The target was ribonuclease VapC from Actinomycetales bacterium mxb001, and the binder was a nanobody.

Target sequence: MIVPDVNLLLYAMNYDSDQHEAAWTWWESAQHGPERIGLAWSVITAYIRLTTSPVVMPRPLSVEQATADARSWTESPLTDMLVPGSEHLHVMERLLDEAGNGGELTSDAHLAALAMENAGTVFSTDHDFARFPSIRWVNPLDR

Starting nanobody sequence: DVQLVESGGGLVQPGGSLRLSCAASESILRYYHMAWYRQGPGEQRELVAVIRTNGIAYYADSVKGRFTISRDNAKNMVYLLMSNLRPEDTAVYYCNRYYGEPWGQGTQVTVSS

The predicted pose of the binder on its target:
């Protein structure tokens, strides 16, 4: 199962990014299978927030445009919407203990915990995922 | 609920042009990325082109520079302008939401000398 982080989706949908073509090519291919995609609602909400923000984006999307992007992912027949299991907080605690820190890593630990609970791999350009040795993490934009 | 009707297919010689049209039954195109797909005899359906709600388009490598996807949300229309057609472009062409279902009947394009 492919569990994408928001940064890859931002690159894939922002044609002004230096990493856009590589991210779009990867994301488009991933959406054709054979692996299933696990989407977290925390990733979807972050996507909409960041792409509609004039502070973050030089050319922000309208809410209608940002939700159209998200809809193309959530309505795909290959997508599973991920929800925390009964052990989710315990899994997060173990991940944060491995990293030796909370703070900024807490949202990354949430995504990593969702991936672990579903036998998935976190796909992200964020090297902070290397701080969770118990998860499988891949940066698909690395050669 | 939403009906998508493809039209504009036909028989054309190699190097010729066709314009495919896709009519939506409802004013919903502003909410969806739209795509053209094609299926040749005995083949799987493949993505040809995508157009986002903001008008940005992406193309399969096999059609880059020859095909143009466009949309007119006010008319509930999606188009595929096909130029410099080749025998390998022969297929049934389908319009749909990007990764959407269900599929329409499509429109046949046949490129033959």
């Amino acid at each position: 199962m492919i569990v994408p982080d928001v940064n890859l989706l931002l690159y894939a949908m922002n044609y002004d990014s230096d990493q856009h073509e590589a991210a779009w090519t990867w994301w488009e291919s991933a959406q054709h299978g054979p692996e299933r995609i696990g989407l977290a609602w925390s990733v979807i909400t972050a996507y909409i927030r960041l792409t509609t923000s004039p502070v973050v984006m030089p050319r922000p999307l309208s809410v209608e445009q940002a939700t159209a992007d998200a809809r193309s992912w959530t309505e795909s027949p290959l997508t599973d919407m991920l929800v925390p299991g009964s052990e989710h907080l315990h899994v997060m605690e173990r991940l944060l203990d491995e990293a030796g820190n909370g703070g900024e890593l807490t949202s990354d630990a949430h995504l990593a915990a969702l991936a672990m609970e579903n036998a998935g791999t976190v796909f992200s350009t964020d090297h902070d995922f290397a701080r969770f040795p118990s998860i499988r993490w891949v940066n698909p934009l690395d050669r | 609920d939403v009906q998508l009707v493809e039209s504009g297919g036909g028989l054309v010689q190699p190097g010729g042009s066709l314009r495919l049209s896709c009519a939506a039954s409802e004013s919903i195109l502003r909410y969806y990325h739209m795509a053209w797909y094609r299926q040749g005899p005995g083949e799987q359906r493949e993505l040809v082109a995508v157009i986002r709600t903001n008008g940005i388009a992406y193309y399969a490598d096999s059609v880059k520079g020859r095909f143009t996807i466009s949309r007119d949300n006010a008319k509930n229309m999606v188009y595929l302008l096909m130029s410099n057609l080749r025998p390998e472009d022969t297929a049934v062409y389908y319009c749909n939401r990007y990764y959407g279902e269900p599929w329409g009947q499509g429109t046949q394009v046949t490129v033959s000398s």

No nanobody described here was made or tested; the structures are computed models, and every effect on binding is a prediction. Residues are numbered sequentially along each chain, not by an antibody scheme.

The first mutant carried a single edit, Y58H, in CDR2 of the nanobody. In the starting design, which served as the first current lead, Y58 hydrogen-bonded to target H20 and lay against target H20 and W24. The mutant was neither a better nor a poorer predicted binder, and the starting design remained the current lead. In the model, H58 kept its contact with W24 but lost H20. Elsewhere, binder V50 came to rest against W24 and binder E101 against target P77, while binder R30 no longer lay against target E64. Histidine is smaller than tyrosine but still aromatic, which may be why it could still use the tryptophan.

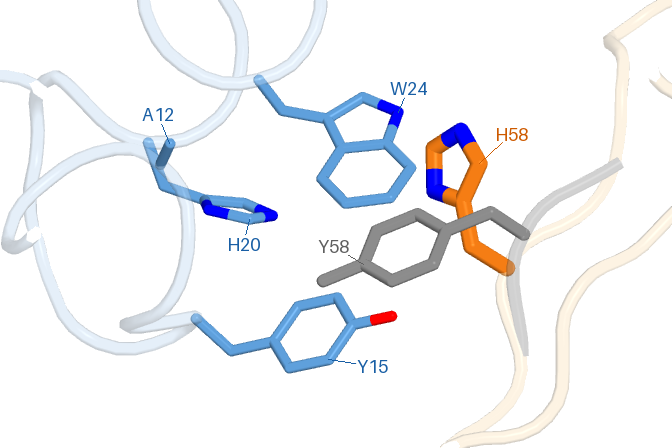
Close-up of Y58H, with the old side chain in gray, the new one in orange and target residues including Y15, H20 and W24 in blue. These views use one predicted model apiece and draw its polar contacts as dashes; the text counts only contacts that most of the models share.

The next mutant combined H33N in CDR1 with I56F and Y58H in CDR2, again on the starting design. H33 touched target A68 and D69 and hydrogen-bonded to D69; I56 sat against target Y15; Y58 made the H20 and W24 contacts already described. This mutant was a far better predicted binder and became the current lead, so all three edits were carried forward. N33 kept the hydrogen bond to D69 and the contact with A68. F56 had no lasting contact with the target, whereas H58 both touched and hydrogen-bonded to W24. Binder V50 also reached W24, and binder Y98 gained a hydrogen bond to target E28, while Y99 left target H32. Since Y58H alone had made no difference, the gain probably depended on H33N, I56F or the combination, which this mutant could not separate.

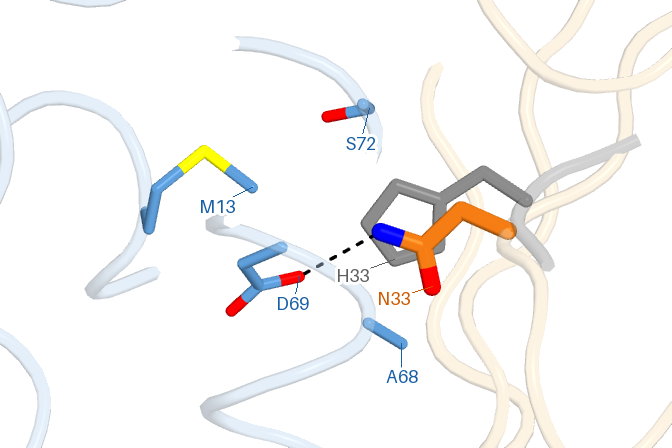
Close-up of H33N, with target residues M13, A68, D69 and S72.

Three edits were then made together on the new lead: N33T in CDR1, and Y99Q and E101L in CDR3. N33 held its hydrogen bond to D69 and its contact with A68. Y99 hydrogen-bonded to target E28 and lay against target Q31 and S76, and E101 rested against P77. The mutant was a far poorer predicted binder, and the current lead stood. The model gave no dependable placement on the target, so no new contacts could be read. Exchanging the aromatic Y99 for glutamine may have cost packing surface, but the three edits were not tested apart.

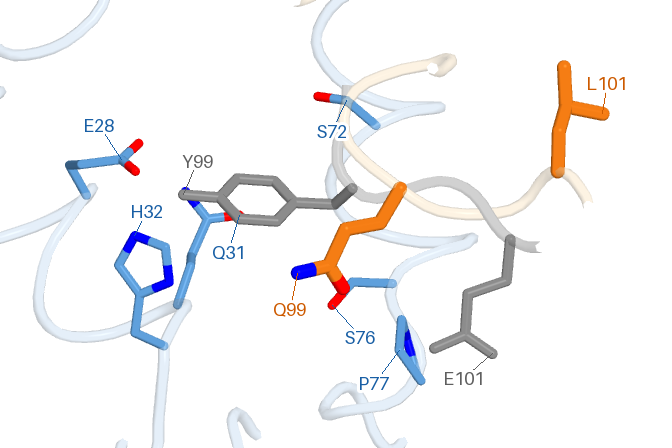
Close-up of Y99Q and E101L, with the mutant laid onto the earlier design's pose and target residues including E28, Q31, S76 and P77.

R30K changed one CDR1 residue. In the current lead, R30 had no lasting contact with the target, although it had paired with E64 in the starting design. The mutant was on a par with the lead as a predicted binder, and the edit was not carried forward. K30 made no lasting contact either. Both side chains are positively charged, and with neither one engaged, a neutral result was unsurprising.

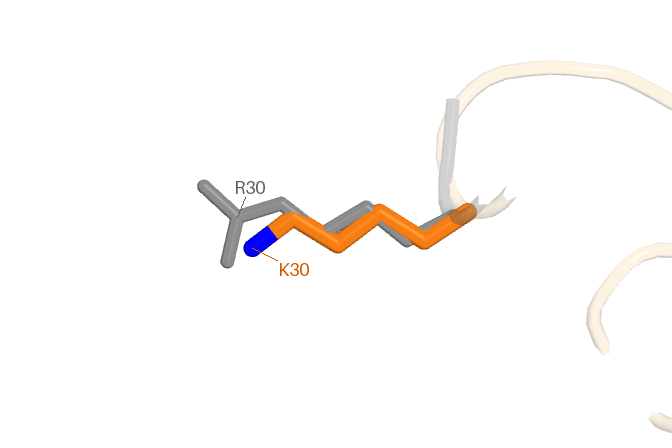
Close-up of R30K, where no target residue is close enough to be drawn.

R30K appeared again in the next mutant, joined by N33P in CDR1 and H58Y in CDR2. As before, R30 was free of the target and N33 engaged A68 and D69; H58 touched and hydrogen-bonded to W24. Together the edits gave a far poorer predicted binder, and the lead was kept. The modelled complex was too uncertain to yield contacts. R30K had been harmless alone, which shifts suspicion to the other two edits. Proline's side chain cannot hydrogen-bond to D69 as asparagine's can, so N33P is a plausible but unproven cause.

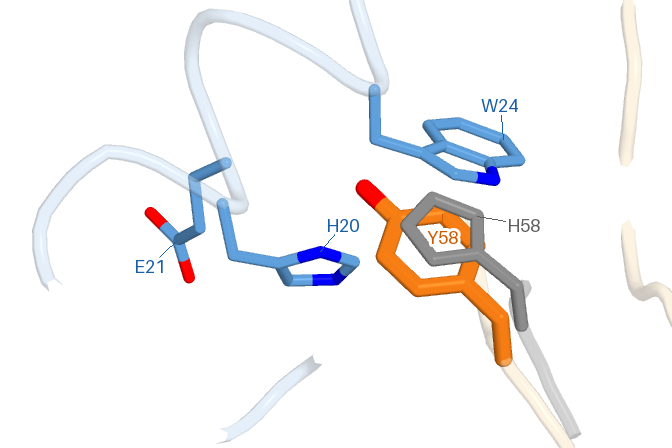
Close-up of H58Y, with target residues H20, E21 and W24.

V50W enlarged a CDR2 side chain that lay against target W24 in the current lead. The result was a poorer predicted binder, and valine was retained. W50 still touched W24 and added target M13, and binder Y99 regained H32, but binder T53 lost its contact with A68. More contact at position 50 therefore did not mean better predicted binding; the bulk of tryptophan may have disturbed its surroundings.

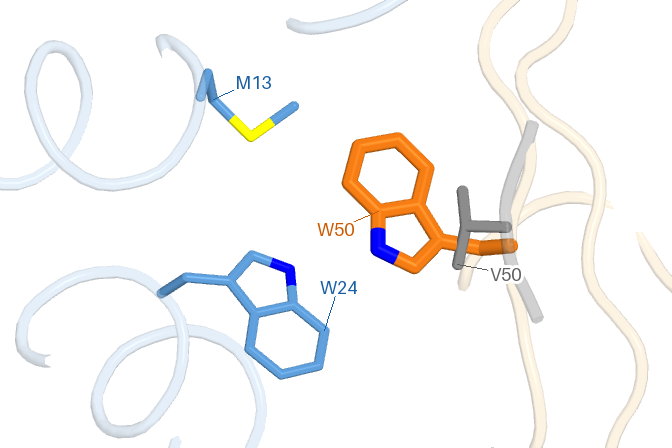
Close-up of V50W, with target residues M13 and W24.

N33H restored the starting residue at position 33 while leaving the rest of the lead intact. N33 touched A68 and hydrogen-bonded to D69. With histidine back, the mutant was a poorer predicted binder, so asparagine stayed in the lead. H33 itself lost nothing: it kept the hydrogen bond and touched both A68 and D69. The losses were in CDR3, where Y98 and Y99 gave up their hydrogen bonds to E28, although Y99 gained H32. The larger histidine may have shifted the fit slightly, at the expense of those polar contacts. The result also suggests that H33N contributed to the earlier gain.

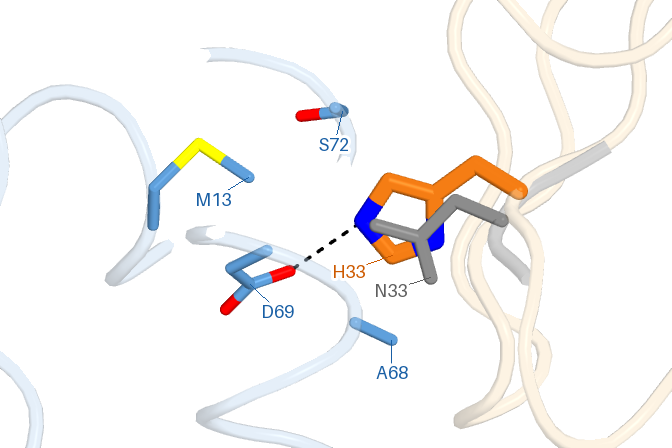
Close-up of N33H, with target residues M13, A68, D69 and S72.

Another triple mutant brought together Y31W in CDR1 with V50I and R52E in CDR2. The backbone of Y31 hydrogen-bonded to target R71, and V50 lay against W24. The side chain of R52 touched M13, hydrogen-bonded to its backbone and formed a salt bridge with D69. The mutant was a far poorer predicted binder, and none of its edits was carried forward. No trustworthy set of contacts emerged from the model. R52E would place a negative charge where a positive one had paired with D69, making repulsion a likely contributor, though the other edits could have added to the loss.

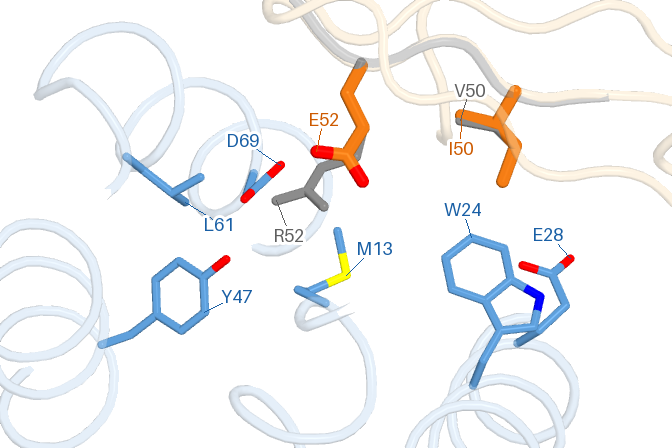
Close-up of R52E and V50I, with the mutant laid onto the earlier design's pose and target residues including M13, W24 and D69.

Y31T tested a much smaller CDR1 side chain at the position whose backbone hydrogen-bonded to R71. As a predicted binder, this mutant was indistinguishable from the current lead, which kept its tyrosine. T31 retained the backbone hydrogen bond and also touched R71. Nearby, binder Y32 gained a hydrogen bond and contact with target E75, and Y99 again reached H32. A bond made by the backbone does not require a particular side chain, which may explain the tolerance.

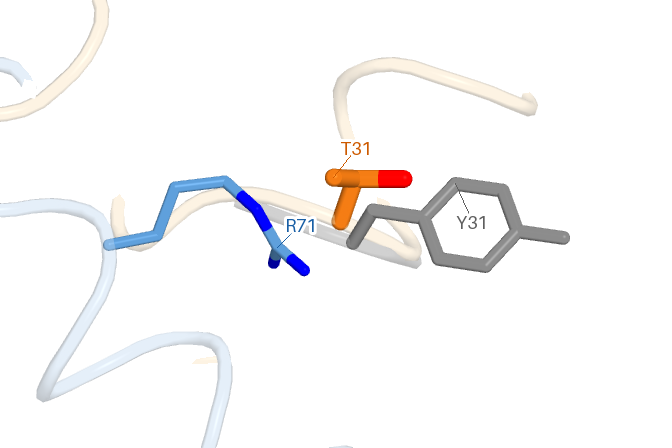
Close-up of Y31T, with target residue R71.

A57T altered a CDR2 residue that had no lasting contact with the target in the current lead. The mutant was an equivalent predicted binder, and alanine remained. T57 did not engage the target either, so the small added polar group probably had little to act on.

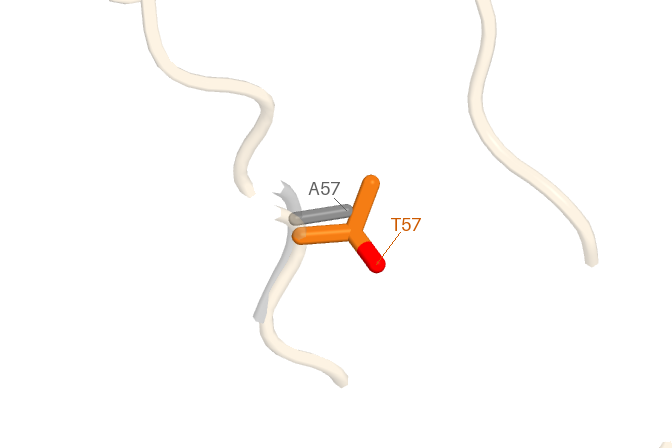
Close-up of A57T, where no target residue is close enough to be drawn.

R97K, Y98R and Y99G together rewrote a stretch of CDR3. R97 formed a salt bridge with E75. Y98 lay against W24 and target S72 and hydrogen-bonded to E28, while Y99 also hydrogen-bonded to E28 and rested on Q31 and S76. Even with all three replaced, the mutant was about as good a predicted binder as the lead, which was left unchanged. K97 preserved the salt bridge with E75, and R98 formed a new one with E28 while still touching S72. G99 kept only a hydrogen bond between its backbone and that of S76. The added positive charge facing E28 may have offset the lost aromatic contacts.

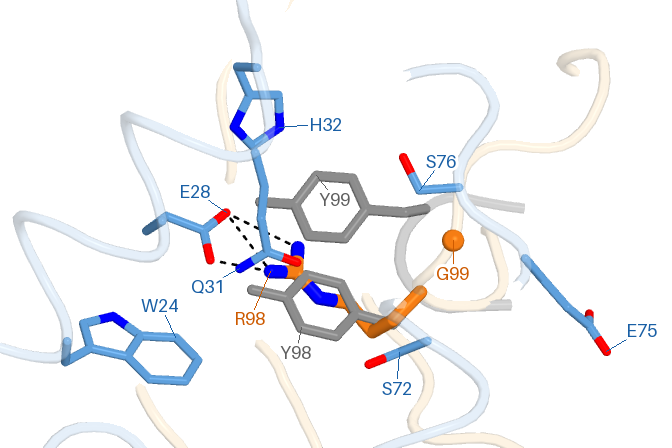
Close-up of Y98R and Y99G, with target residues including W24, E28, Q31, S72 and S76.

N54G removed a CDR2 side chain that lay against target Q65. The mutant was no better and no poorer a predicted binder, and asparagine was retained. G54 made only marginal contact with Q65, and neighboring T53 moved its contact from A68 to E64. The N54 side chain apparently contributed little to predicted binding.

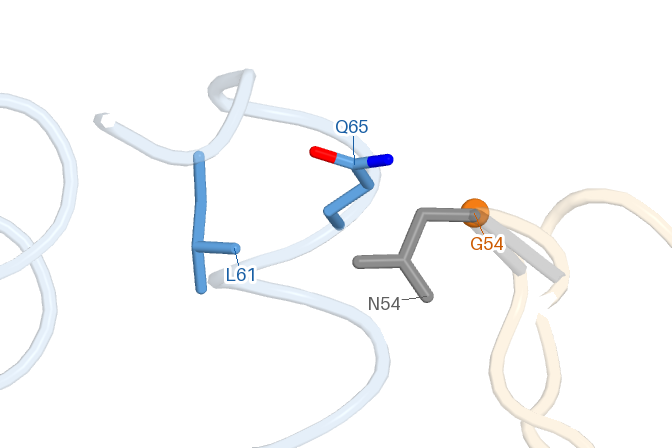
Close-up of N54G, with target residues L61 and Q65.

V50I, previously part of a triple mutant, was next made alone. V50 lay against W24 in the current lead. The single mutant matched the lead as a predicted binder, and valine was kept. I50 preserved the W24 contact, although Y98 lost its hydrogen bond to E28. Valine and isoleucine are both nonpolar and close in size, which fits the result. It also makes V50I an unlikely sole cause of the triple mutant's failure.

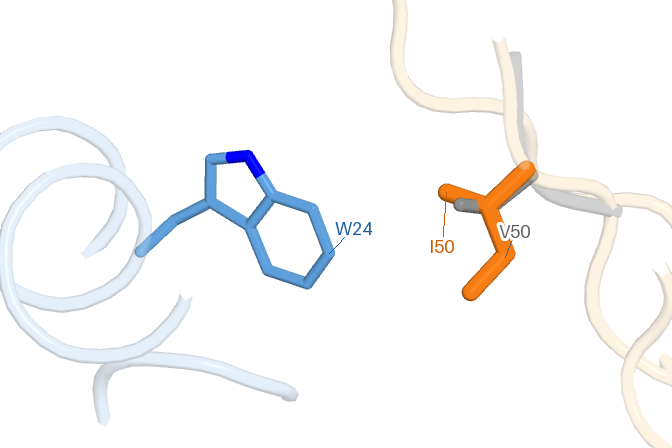
Close-up of V50I, with target residue W24.

Y98L exchanged an aromatic CDR3 residue for a smaller, nonpolar one. Y98 touched W24 and S72 and hydrogen-bonded to E28. This mutant was a better predicted binder and became the current lead, carrying Y98L forward. L98 touched only S72. Binder Y99 gained target W73 but lost its hydrogen bond to E28 and its contact with S76. On balance the listed contacts became fewer, so they do not explain the improvement.

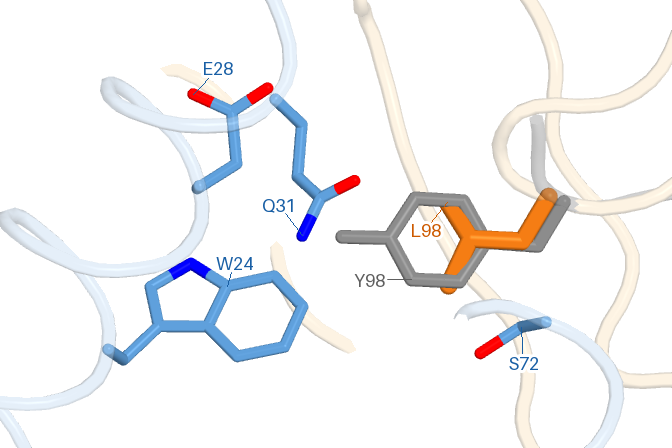
Close-up of Y98L, with target residues W24, E28, Q31 and S72.

Y31D and Y32E in CDR1 were combined with R52S in CDR2 on this new lead. Y31 made its backbone hydrogen bond to R71, Y32 lay against R71, and R52 held M13 and its salt bridge with D69. The mutant was a far poorer predicted binder, and the lead was unchanged. Its position on the target could not be modelled reliably. Serine has no charge with which to replace the arginine's pairing to D69, a likely part of the loss, but the contributions of the three edits remain unresolved.

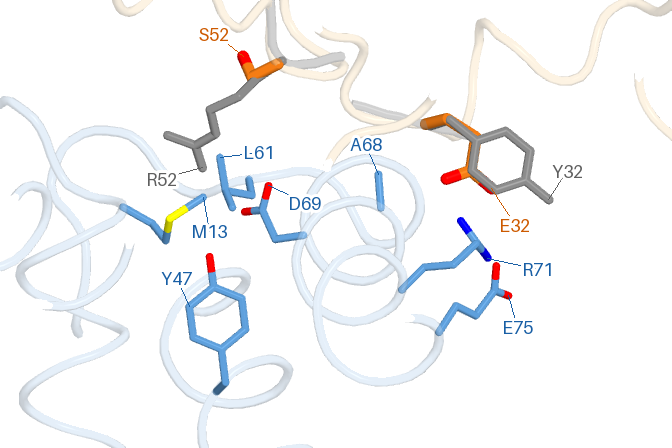
Close-up of Y32E and R52S, with the mutant laid onto the earlier design's pose and target residues including M13, D69, R71 and E75.

The best predicted binder was therefore the Y98L mutant, which differed from the starting design by H33N, I56F, Y58H and Y98L. It was a far better predicted binder than the start, and its interface was modelled with confidence.

Final nanobody sequence: DVQLVESGGGLVQPGGSLRLSCAASESILRYYNMAWYRQGPGEQRELVAVIRTNGFAHYADSVKGRFTISRDNAKNMVYLLMSNLRPEDTAVYYCNRLYGEPWGQGTQVTVSS

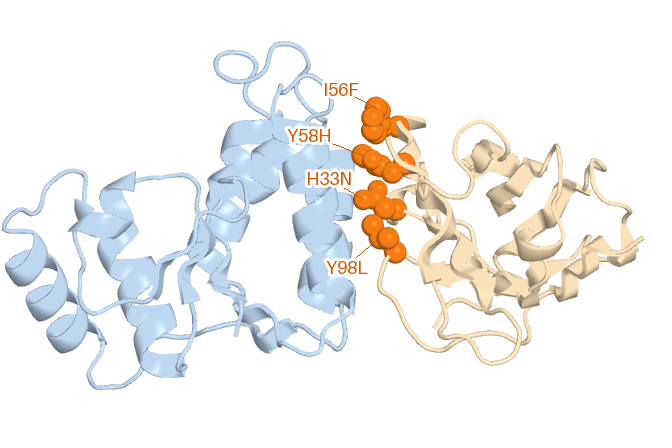
The whole final complex, with the target in pale blue, the nanobody in pale orange and the side chains that differ from the start shown as orange spheres.

Overall, the predictions favored a binder that matched positive charge to the acidic residues of this target while keeping side chains modest in size where they met its surface. At position 52, arginine paired with D69 and held M13; both mutants that lost it failed badly, though always alongside other edits. At 97, a positive side chain suited E75, with lysine tolerated among other changes. At 33, asparagine was favored over histidine, while threonine and proline appeared only in failed combinations. Position 50 suited a compact nonpolar residue against W24, either valine or isoleucine, but not tryptophan. At 98, leucine was favored over tyrosine for reasons the contacts left open, and arginine was tolerated in combination.

Other lessons were less certain. Histidine and tyrosine at 58 were equivalent in the starting design, and the benefit of phenylalanine at 56 was never isolated. Y32 and E101 were replaced only in failed combinations, so keeping them was the cautious choice. Y99 offered broad contact, yet glycine was tolerated there when 97 and 98 also changed. Positions 30, 54 and 57 accepted the single edits tried, as did 31, where the backbone made the key bond. The clearest things to avoid were tryptophan at 50 and a return to histidine at 33; losing the positive charge at 52, above all to a negative one, also looked unwise.